User: How does a binder grip a site where aromatic rings, charged side chains and polar backbone lie side by side? My target is an archaeal lipid A 3-O-deacylase, possibly just one domain, and my binder is a nanobody.

Target: MRKGNIYGKIPKKLPKELFNTIISGNKIKIERIVSKKHKSPKGYWYDQNENEFVMILKGNAELTFIVNKKFKKLKMRKGNYVNIPSHLKHRVDKTSKETVWLAIFY

Starting binder: QVQLQESGGGLVQAGGSLRLSCAASGSTFPIYEMGWYRQAPGKQRELVAVIRGGRILYADSVKGRFTISRDNAKNTVYLQMDSLRPEDTAVYYCNADLENNYNVKYWGQGTQVTVSS

In silico complex, binder last:
């Protein structure tokens, strides 16, 4: 198990989002995500089996959810978090020049 | 060097189901991302679904009908395809990225899925 800094080891150039596993266990997974203006491709949605708690540690982002067949937007900045229940469809529509996320899957 | 082997394709009637499997071998690094793409005749290869950690991304065209899953112990990814439609007819390709090789994608040889009306 390595120790680290959530803001460390961020490459200057990221052709795609950077996902780093911090903890991977049977009941819980913790990831750091780094986005640099990356967003979900048009026509694609996340729909996953696990619940996801996600928090912004740096920068900002905009998420869109499908709730009861309607789009619901959520703007997030540093310190904001959201718990995304399993199978709640969502996408990332916007990220800043450097957005750092902490994600916990349970 | 990673080798990907798809299986489970075939001919099925509309409304039917198929389950694709893709086993990865030959890598000493963890496989970070695995997914499925498809290419219909005369069309460009398009992403169907990808799984990375606990995160799963689907194309809108397969929403509610396809389910991707992964067995990390076997380095195998699955695509459960339900309620198949003729427009799902394509060669389905497995792909993988390694944790330390994020500029290179590895591809399987493909498996044909044909959905008759």

Model: It has to cover the greasy surfaces while finding partners for the polar groups it buries. Here the nanobody's CDR2 pairs with target backbone at W45 and D47, CDR1 meets target F19, and CDR3 reaches target K16. All structures and effects on binding are computed predictions, not measurements.

Numbering runs sequentially along each chain, without an antibody scheme. Swapped residues are the binder's, and the residues they touch are the target's. Each trial is compared with the reference, the best design so far.

User: The first trial is Y32→A/R52→Y/L57→V. Y32 in CDR1 hydrogen-bonds to target F19's backbone. In CDR2, R52 rests on F19, and L57 on Y44, W45 and Y46. Should I expect a boost in binding?

Model: No, expect a decline. The model cannot place this variant reliably. Alanine and valine may leave the target's rings less well covered, but the swaps cannot be judged separately.

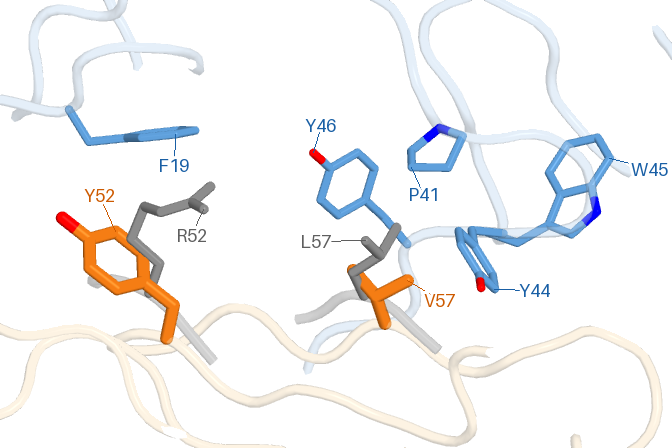
L57→V and R52→Y near target F19, Y44, W45 and Y46, with old side chains gray, new ones orange and target residues blue. These views use one predicted model apiece and draw its polar contacts as dashes; the text goes by what most predictions agree on, which may be fewer bonds.

User: Take Y32→N/R52→Q/I56→K/N103→D. Besides the F19 contacts, this affects I56 in CDR2, which pairs with target D47's backbone and touches Q48, and N103 in CDR3, which grazes P15. Is binding better or worse?

Model: Better, by prediction, so this becomes the reference. Q52 stays on F19, K56 keeps the backbone pairing, and N32 only brushes K16. D103 settles against P15, and binder Y102 gains P15 and K16. Closer CDR3 packing may explain the gain.

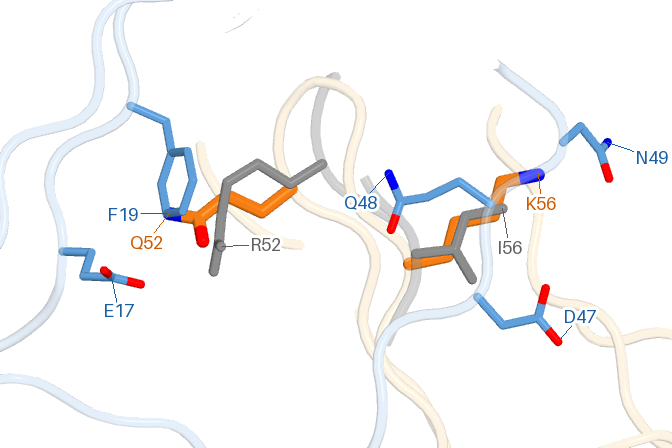
I56→K and R52→Q near target F19, D47 and Q48.

User: Evaluate R55→Y/D97→E/Y102→L for affinity. R55 in CDR2 lies against target F19, I33, Y46 and F105 and forms a salt bridge with E52. In CDR3, D97 pairs with K16, and Y102 covers P15, K16 and L18.

Model: Predicted affinity drops sharply, with no dependable binding geometry. Arginine offers both a long packing surface and a positive tip. Tyrosine lacks that charge, which may contribute.

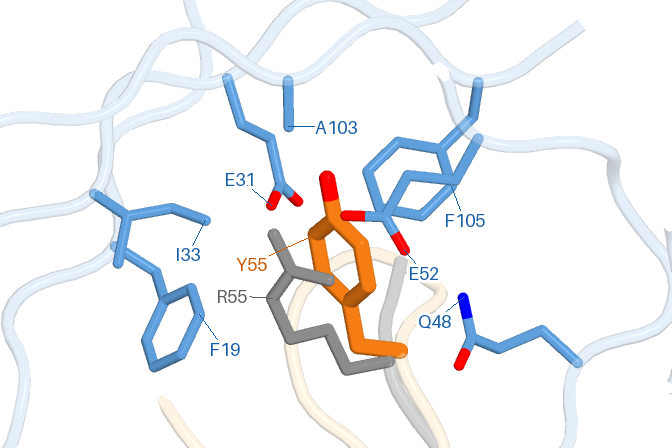
R55→Y laid onto the earlier pose, near target F19, I33, E52 and F105.

User: Should I expect R55→H/L57→Q/Y102→F to help? The old residues touch target E52, the Y44–Y46 stretch and P15–L18, respectively.

Model: No, expect a steep decline. No trustworthy complex emerges. Histidine is short and mostly neutral, and glutamine brings a polar group to an aromatic patch, so either could be costly.

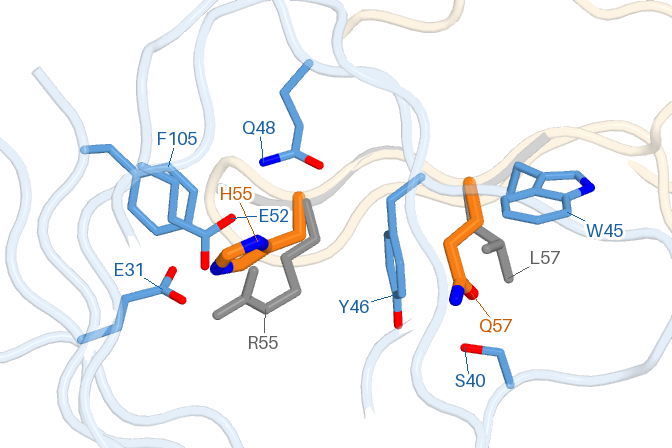
R55→H and L57→Q laid onto the earlier pose, near target W45, Y46 and E52.

User: Does G53→P/R55→E/L57→F/Y102→F bind better or worse? G53 in CDR2 skims target K29 and E31, and the others hold the contacts just described.

Model: Much worse in the prediction, and the placement is uncertain. Glutamate would face the like charge of target E52, while proline could strain the CDR2 turn.

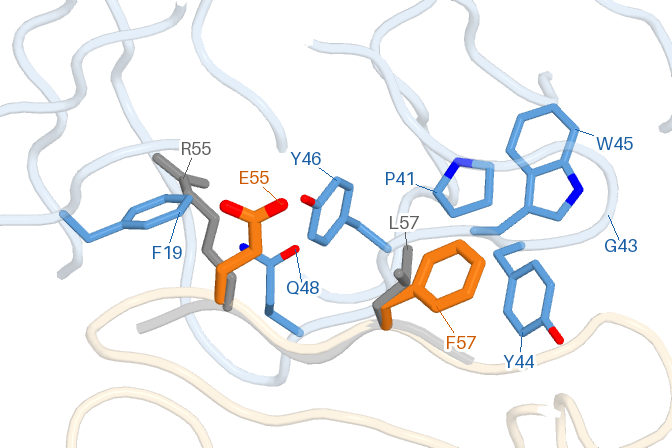
R55→E and L57→F laid onto the earlier pose, near target F19, Y44, W45 and Y46.

User: Evaluate Q52→R/D97→I/D103→N. These positions currently meet target F19, K16 and P15, in that order.

Model: Computed affinity decreases. None of the new residues holds a consistent contact. Two swaps restore starting residues and may undo part of the earlier gain, so isoleucine cannot be singled out.

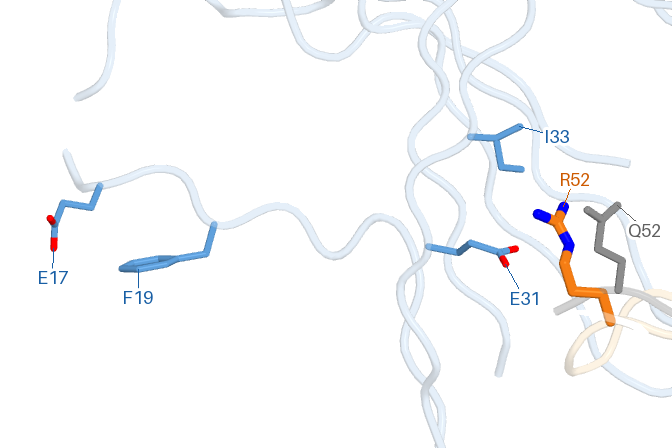
Q52→R near target E17, F19, E31 and I33.

User: Is R55→N/D97→E likely to boost binding? R55 forms a salt bridge with target E52, and D97 with K16.

Model: No, a large decline is likely, and the model finds no convincing arrangement. Glutamate preserves the charge at 97, whereas asparagine loses arginine's charge and reach. That makes 55 the likelier cause, though it is not isolated.

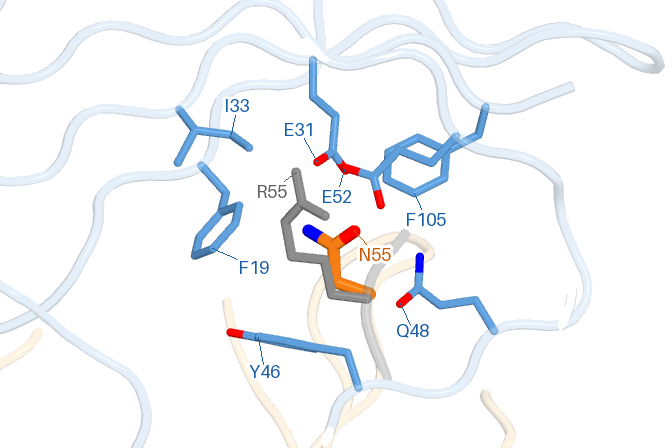
R55→N laid onto the earlier pose, near target I33, Y46, E52 and F105.

User: Tell me how G53→K/R55→N/Y102→F/D103→S compares. G53 lies by target K29 and E31, R55 reaches E52, and both CDR3 residues touch P15.

Model: Predicted binding is far worse, with no reliable pose. Adding lysine nearby does not rescue a design lacking R55, perhaps because the charge must sit in a particular spot.

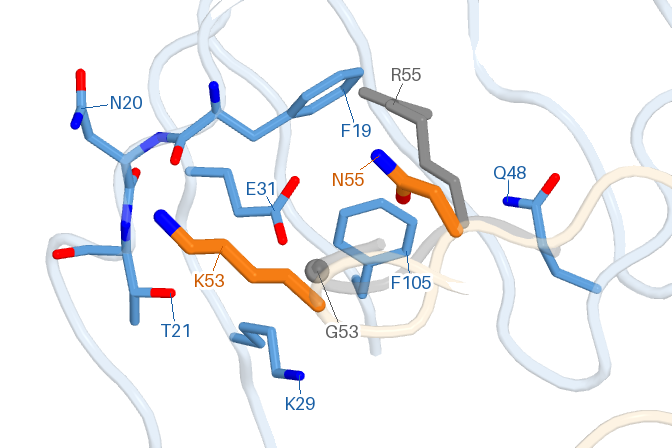
R55→N and G53→K laid onto the earlier pose, near target F19, K29, E31 and F105.

User: What does K56→T/D97→V do to affinity? K56 pairs backbone to backbone with target D47, and D97 meets K16's charge.

Model: Modelled affinity decreases, and the binder's position is unclear. Threonine could make the same backbone bond, and valine removes a charge pair, but the contacts do not reveal which swap matters.

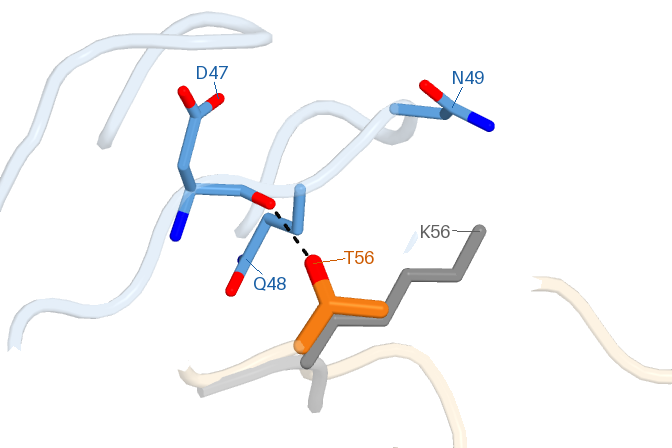
K56→T near target D47, Q48 and N49.

User: Should I expect a boost from N32→Y/G54→Y? N32 brushes target K16, and G54 in CDR2 hydrogen-bonds to E31 through its backbone.

Model: Yes, a large boost is likely, and both swaps enter the reference. Y54 lies against target K29, E50 and F105, while Y32 only grazes E17 and F19. Binder D60 also regains contact with W45. The ring at 54 probably matters more, covering surface that glycine cannot reach, although neither swap is tried alone.

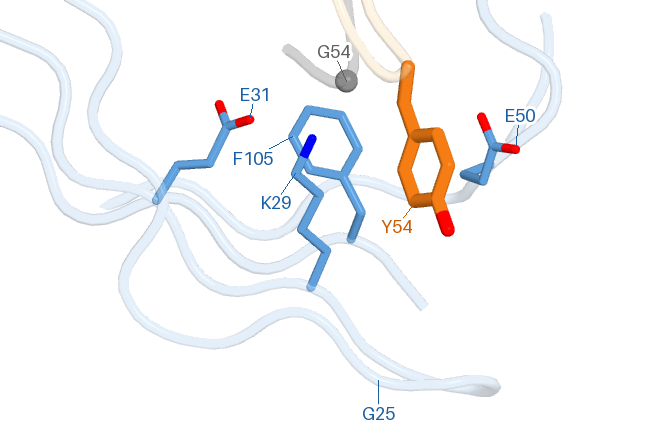
G54→Y near target K29, E31, E50 and F105.

User: Is Y54→N/R55→N/A59→K better or worse? Y54 covers target K29, E50 and F105, R55 now pairs with both E31 and E52, and A59 in CDR2 touches Y44.

Model: Far worse, as modelled, with no credible placement. The asparagines probably give up much of the packing around F105, along with the salt bridges, and lysine may crowd Y44.

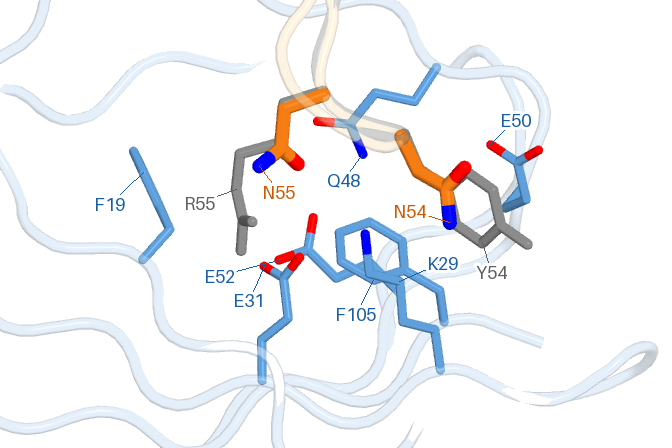
R55→N and Y54→N laid onto the earlier pose, near target K29, E31, E52 and F105.

User: Evaluate Y32→M/Y54→R/Y102→F. Y32 grazes target E17 and F19, Y54 sits on K29, E50 and F105, and Y102 touches P15 and K16.

Model: Predicted affinity falls steeply. R54 keeps tyrosine's partners and adds a hydrogen bond to target G25's backbone, but M32 and F102 make no lasting contact, and binder L57 loses P41. A new bond apparently cannot offset loosening elsewhere.

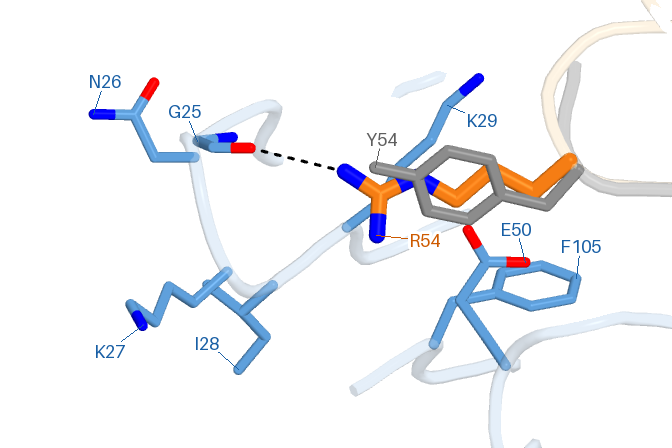
Y54→R near target G25, K29, E50 and F105.

User: Should I expect Y32→F/R55→V/L57→Y to improve things? Y32 is near target F19, R55 pairs with E31 and E52, and L57 contacts P41 and Y44–Y46.

Model: No, expect a large decline, without a well-defined complex. Valine cannot reach or pair with the glutamates, and tyrosine may be too bulky for leucine's place.

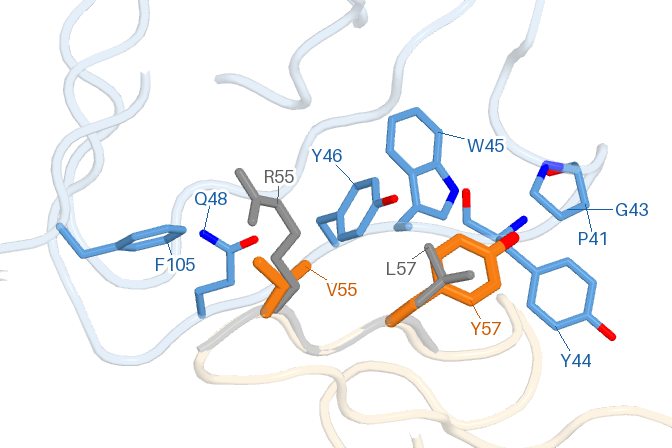
R55→V and L57→Y laid onto the earlier pose, near target Y44, W45, Y46 and F105.

User: Does E33→G/Y58→M/Y102→F leave binding better or worse? E33 in CDR1 forms a salt bridge with target K16. Y58 in CDR2 pairs with W45's backbone and touches D47, and Y102 covers P15 and K16.

Model: Much worse, computationally, and no pose is dependable. Losing E33's charge or Y58's ring could be responsible. Phenylalanine at 102 keeps appearing in weaker predictions, but always with other swaps.

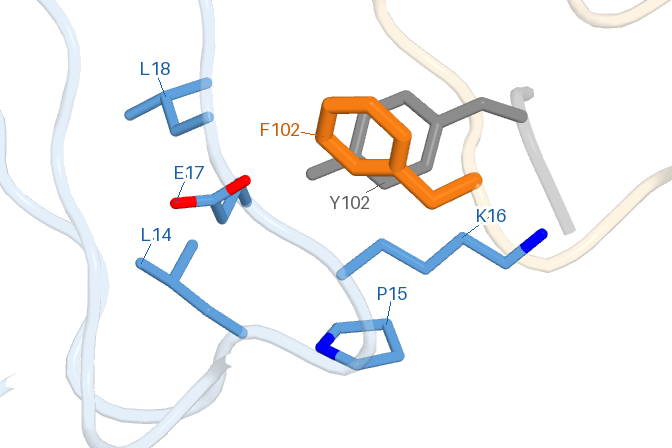
Y102→F near target P15, K16 and L18.

User: Evaluate Y54→E/R55→K/L57→A/A59→V. Y54 and R55 both lean on target F105, with R55 also reaching E31 and E52, while L57 and A59 touch Y44.

Model: Computed affinity decreases greatly, and the model cannot settle the complex. Lysine keeps the charge at 55, but the lost ring at 54 and the shortened side chain at 57 prevent a fair test of it.

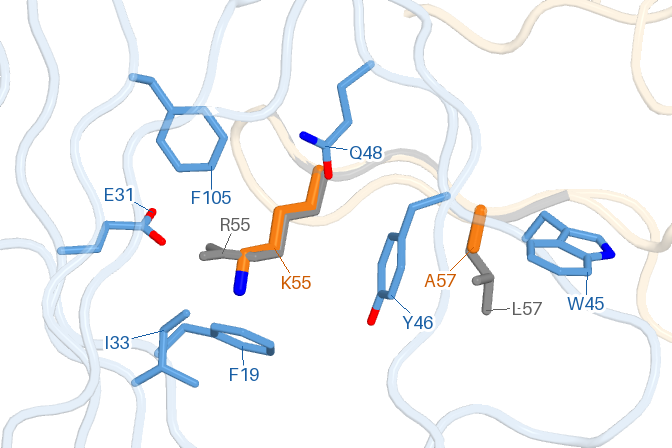
R55→K and L57→A laid onto the earlier pose, near target E31, W45, Y46 and F105.

User: Should I expect a boost from Y32→N/D97→I/Y102→L? Y32 grazes target E17 and F19, D97 forms its salt bridge with K16, and Y102 rests on P15 and K16.

Model: Yes, a large boost is likely, making this the reference. N32 hydrogen-bonds to the target backbone at E17 and F19 and nestles against L18 and F19. I97 lies along K16, and L102 covers P15 and L18.

CDR2 adjusts too. Binder Q52 gains a hydrogen bond to target Y46, and Y54 gains bonds to S24 and E31 while leaving E50. R55 loses F19 and its salt bridge with E31.

Each of these swaps has appeared before: N32 with hardly any contact, and I97 and L102 in designs predicted to be weaker. Their value therefore seems to depend on their neighbours. Together they may let CDR1 seat closer to the target backbone.

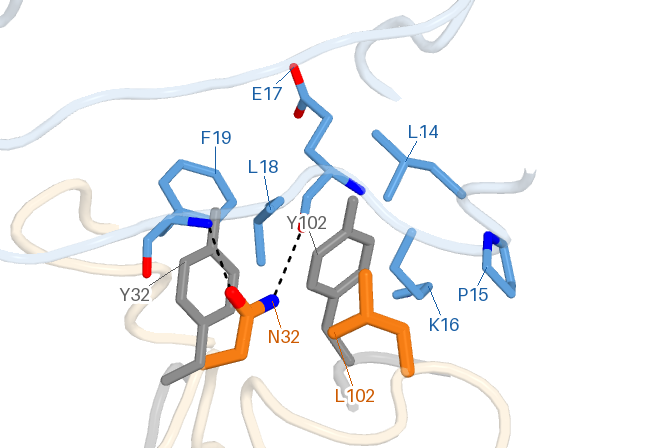
Y102→L and Y32→N near target P15, E17, L18 and F19, with the old binder laid onto the new pose.

User: Is N32→S/Y54→P/L57→F/L102→R better or worse? N32 bonds to target E17 and F19, Y54 to S24 and E31. L57 covers Y44–Y46, and L102 covers P15 and L18.

Model: Far worse by prediction, with no secure placement. Proline has neither tyrosine's hydroxyl nor a backbone NH, and arginine brings charge to a greasy patch. Either could contribute.

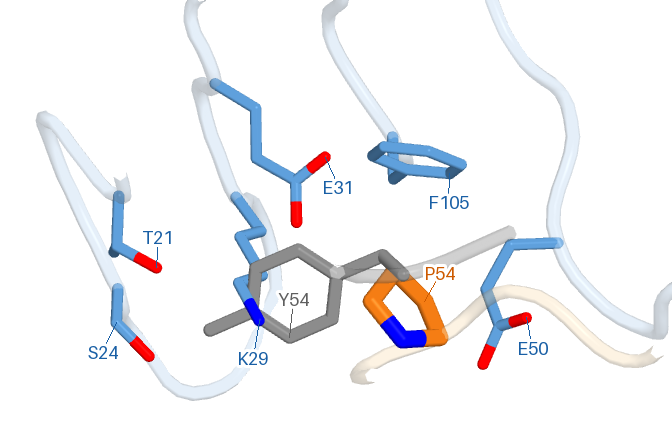
Y54→P near target S24, K29, E31 and F105.

User: Evaluate N32→Y/K56→M/L57→M/L102→Y. N32 holds the target backbone at E17 and F19, K56 pairs with D47 and touches Q48, L57 covers Y44–Y46, and L102 meets P15 and L18.

Model: Predicted affinity decreases. Y32 bonds to F19 but not E17. M56 keeps D47 and touches N49, M57 extends to S40 and P41, and Y102 retains leucine's partners. R55 regains F19 and E31, and Y54 regains E50, but the hydrogen bonds from Q52 and Y54 disappear. Wider contact seems not to make up for the lost polar fit.

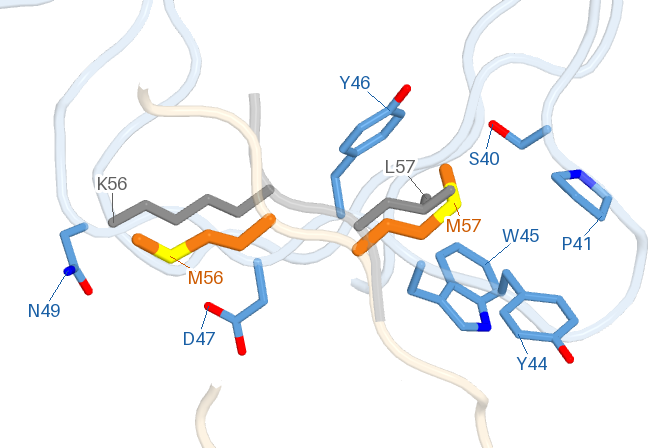
L57→M and K56→M near target P41, Y44, W45, D47 and N49.

User: Which design is best overall, and what does this target want?

Model: The best carries Y32→N/R52→Q/G54→Y/I56→K/D97→I/Y102→L/N103→D. It is predicted to bind far better than the start, with a confidently modelled interface.

Final binder: QVQLQESGGGLVQAGGSLRLSCAASGSTFPINEMGWYRQAPGKQRELVAVIQGYRKLYADSVKGRFTISRDNAKNTVYLQMDSLRPEDTAVYYCNAILENNLDVKYWGQGTQVTVSS

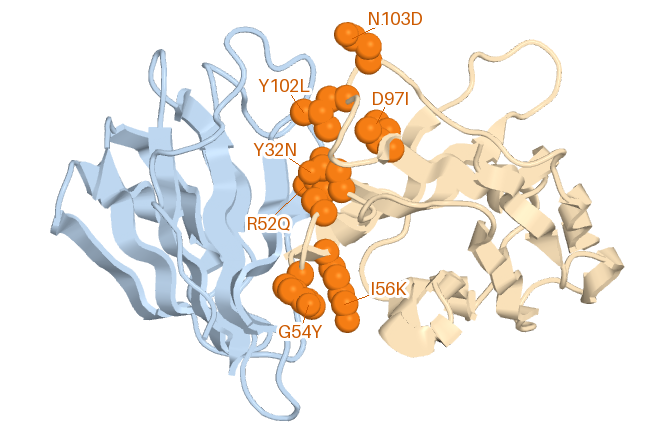
The whole final complex, with the target pale blue, the binder pale orange and side chains that differ from the start as orange spheres.

Model: The predictions favor an interface built around CDR2. Binder positions 56, 58 and 60 pair with target backbone at D47, W45 and G43, and L57 supplies a medium-sized hydrophobic side chain for Y44–Y46. R55 needs length and positive charge to pass I33, Y46 and F105 and reach E52. Beside it, Y54 offers a ring to K29 and F105 and a hydrogen bond to S24, while Q52's amide meets Y46.

Along target P15–F19, the predictions favor a small amide at binder 32 combined with aliphatic side chains at 97 and 102. Binder E33 keeps a charge partner for K16, so the salt bridge from 97 appears dispensable in this setting.

They argue against replacing R55 or L57, putting small or charged residues at 54, and using phenylalanine at 102. Every such variant is predicted to bind less well, but each also carries other swaps, so these cautions rest on recurring patterns rather than isolated effects.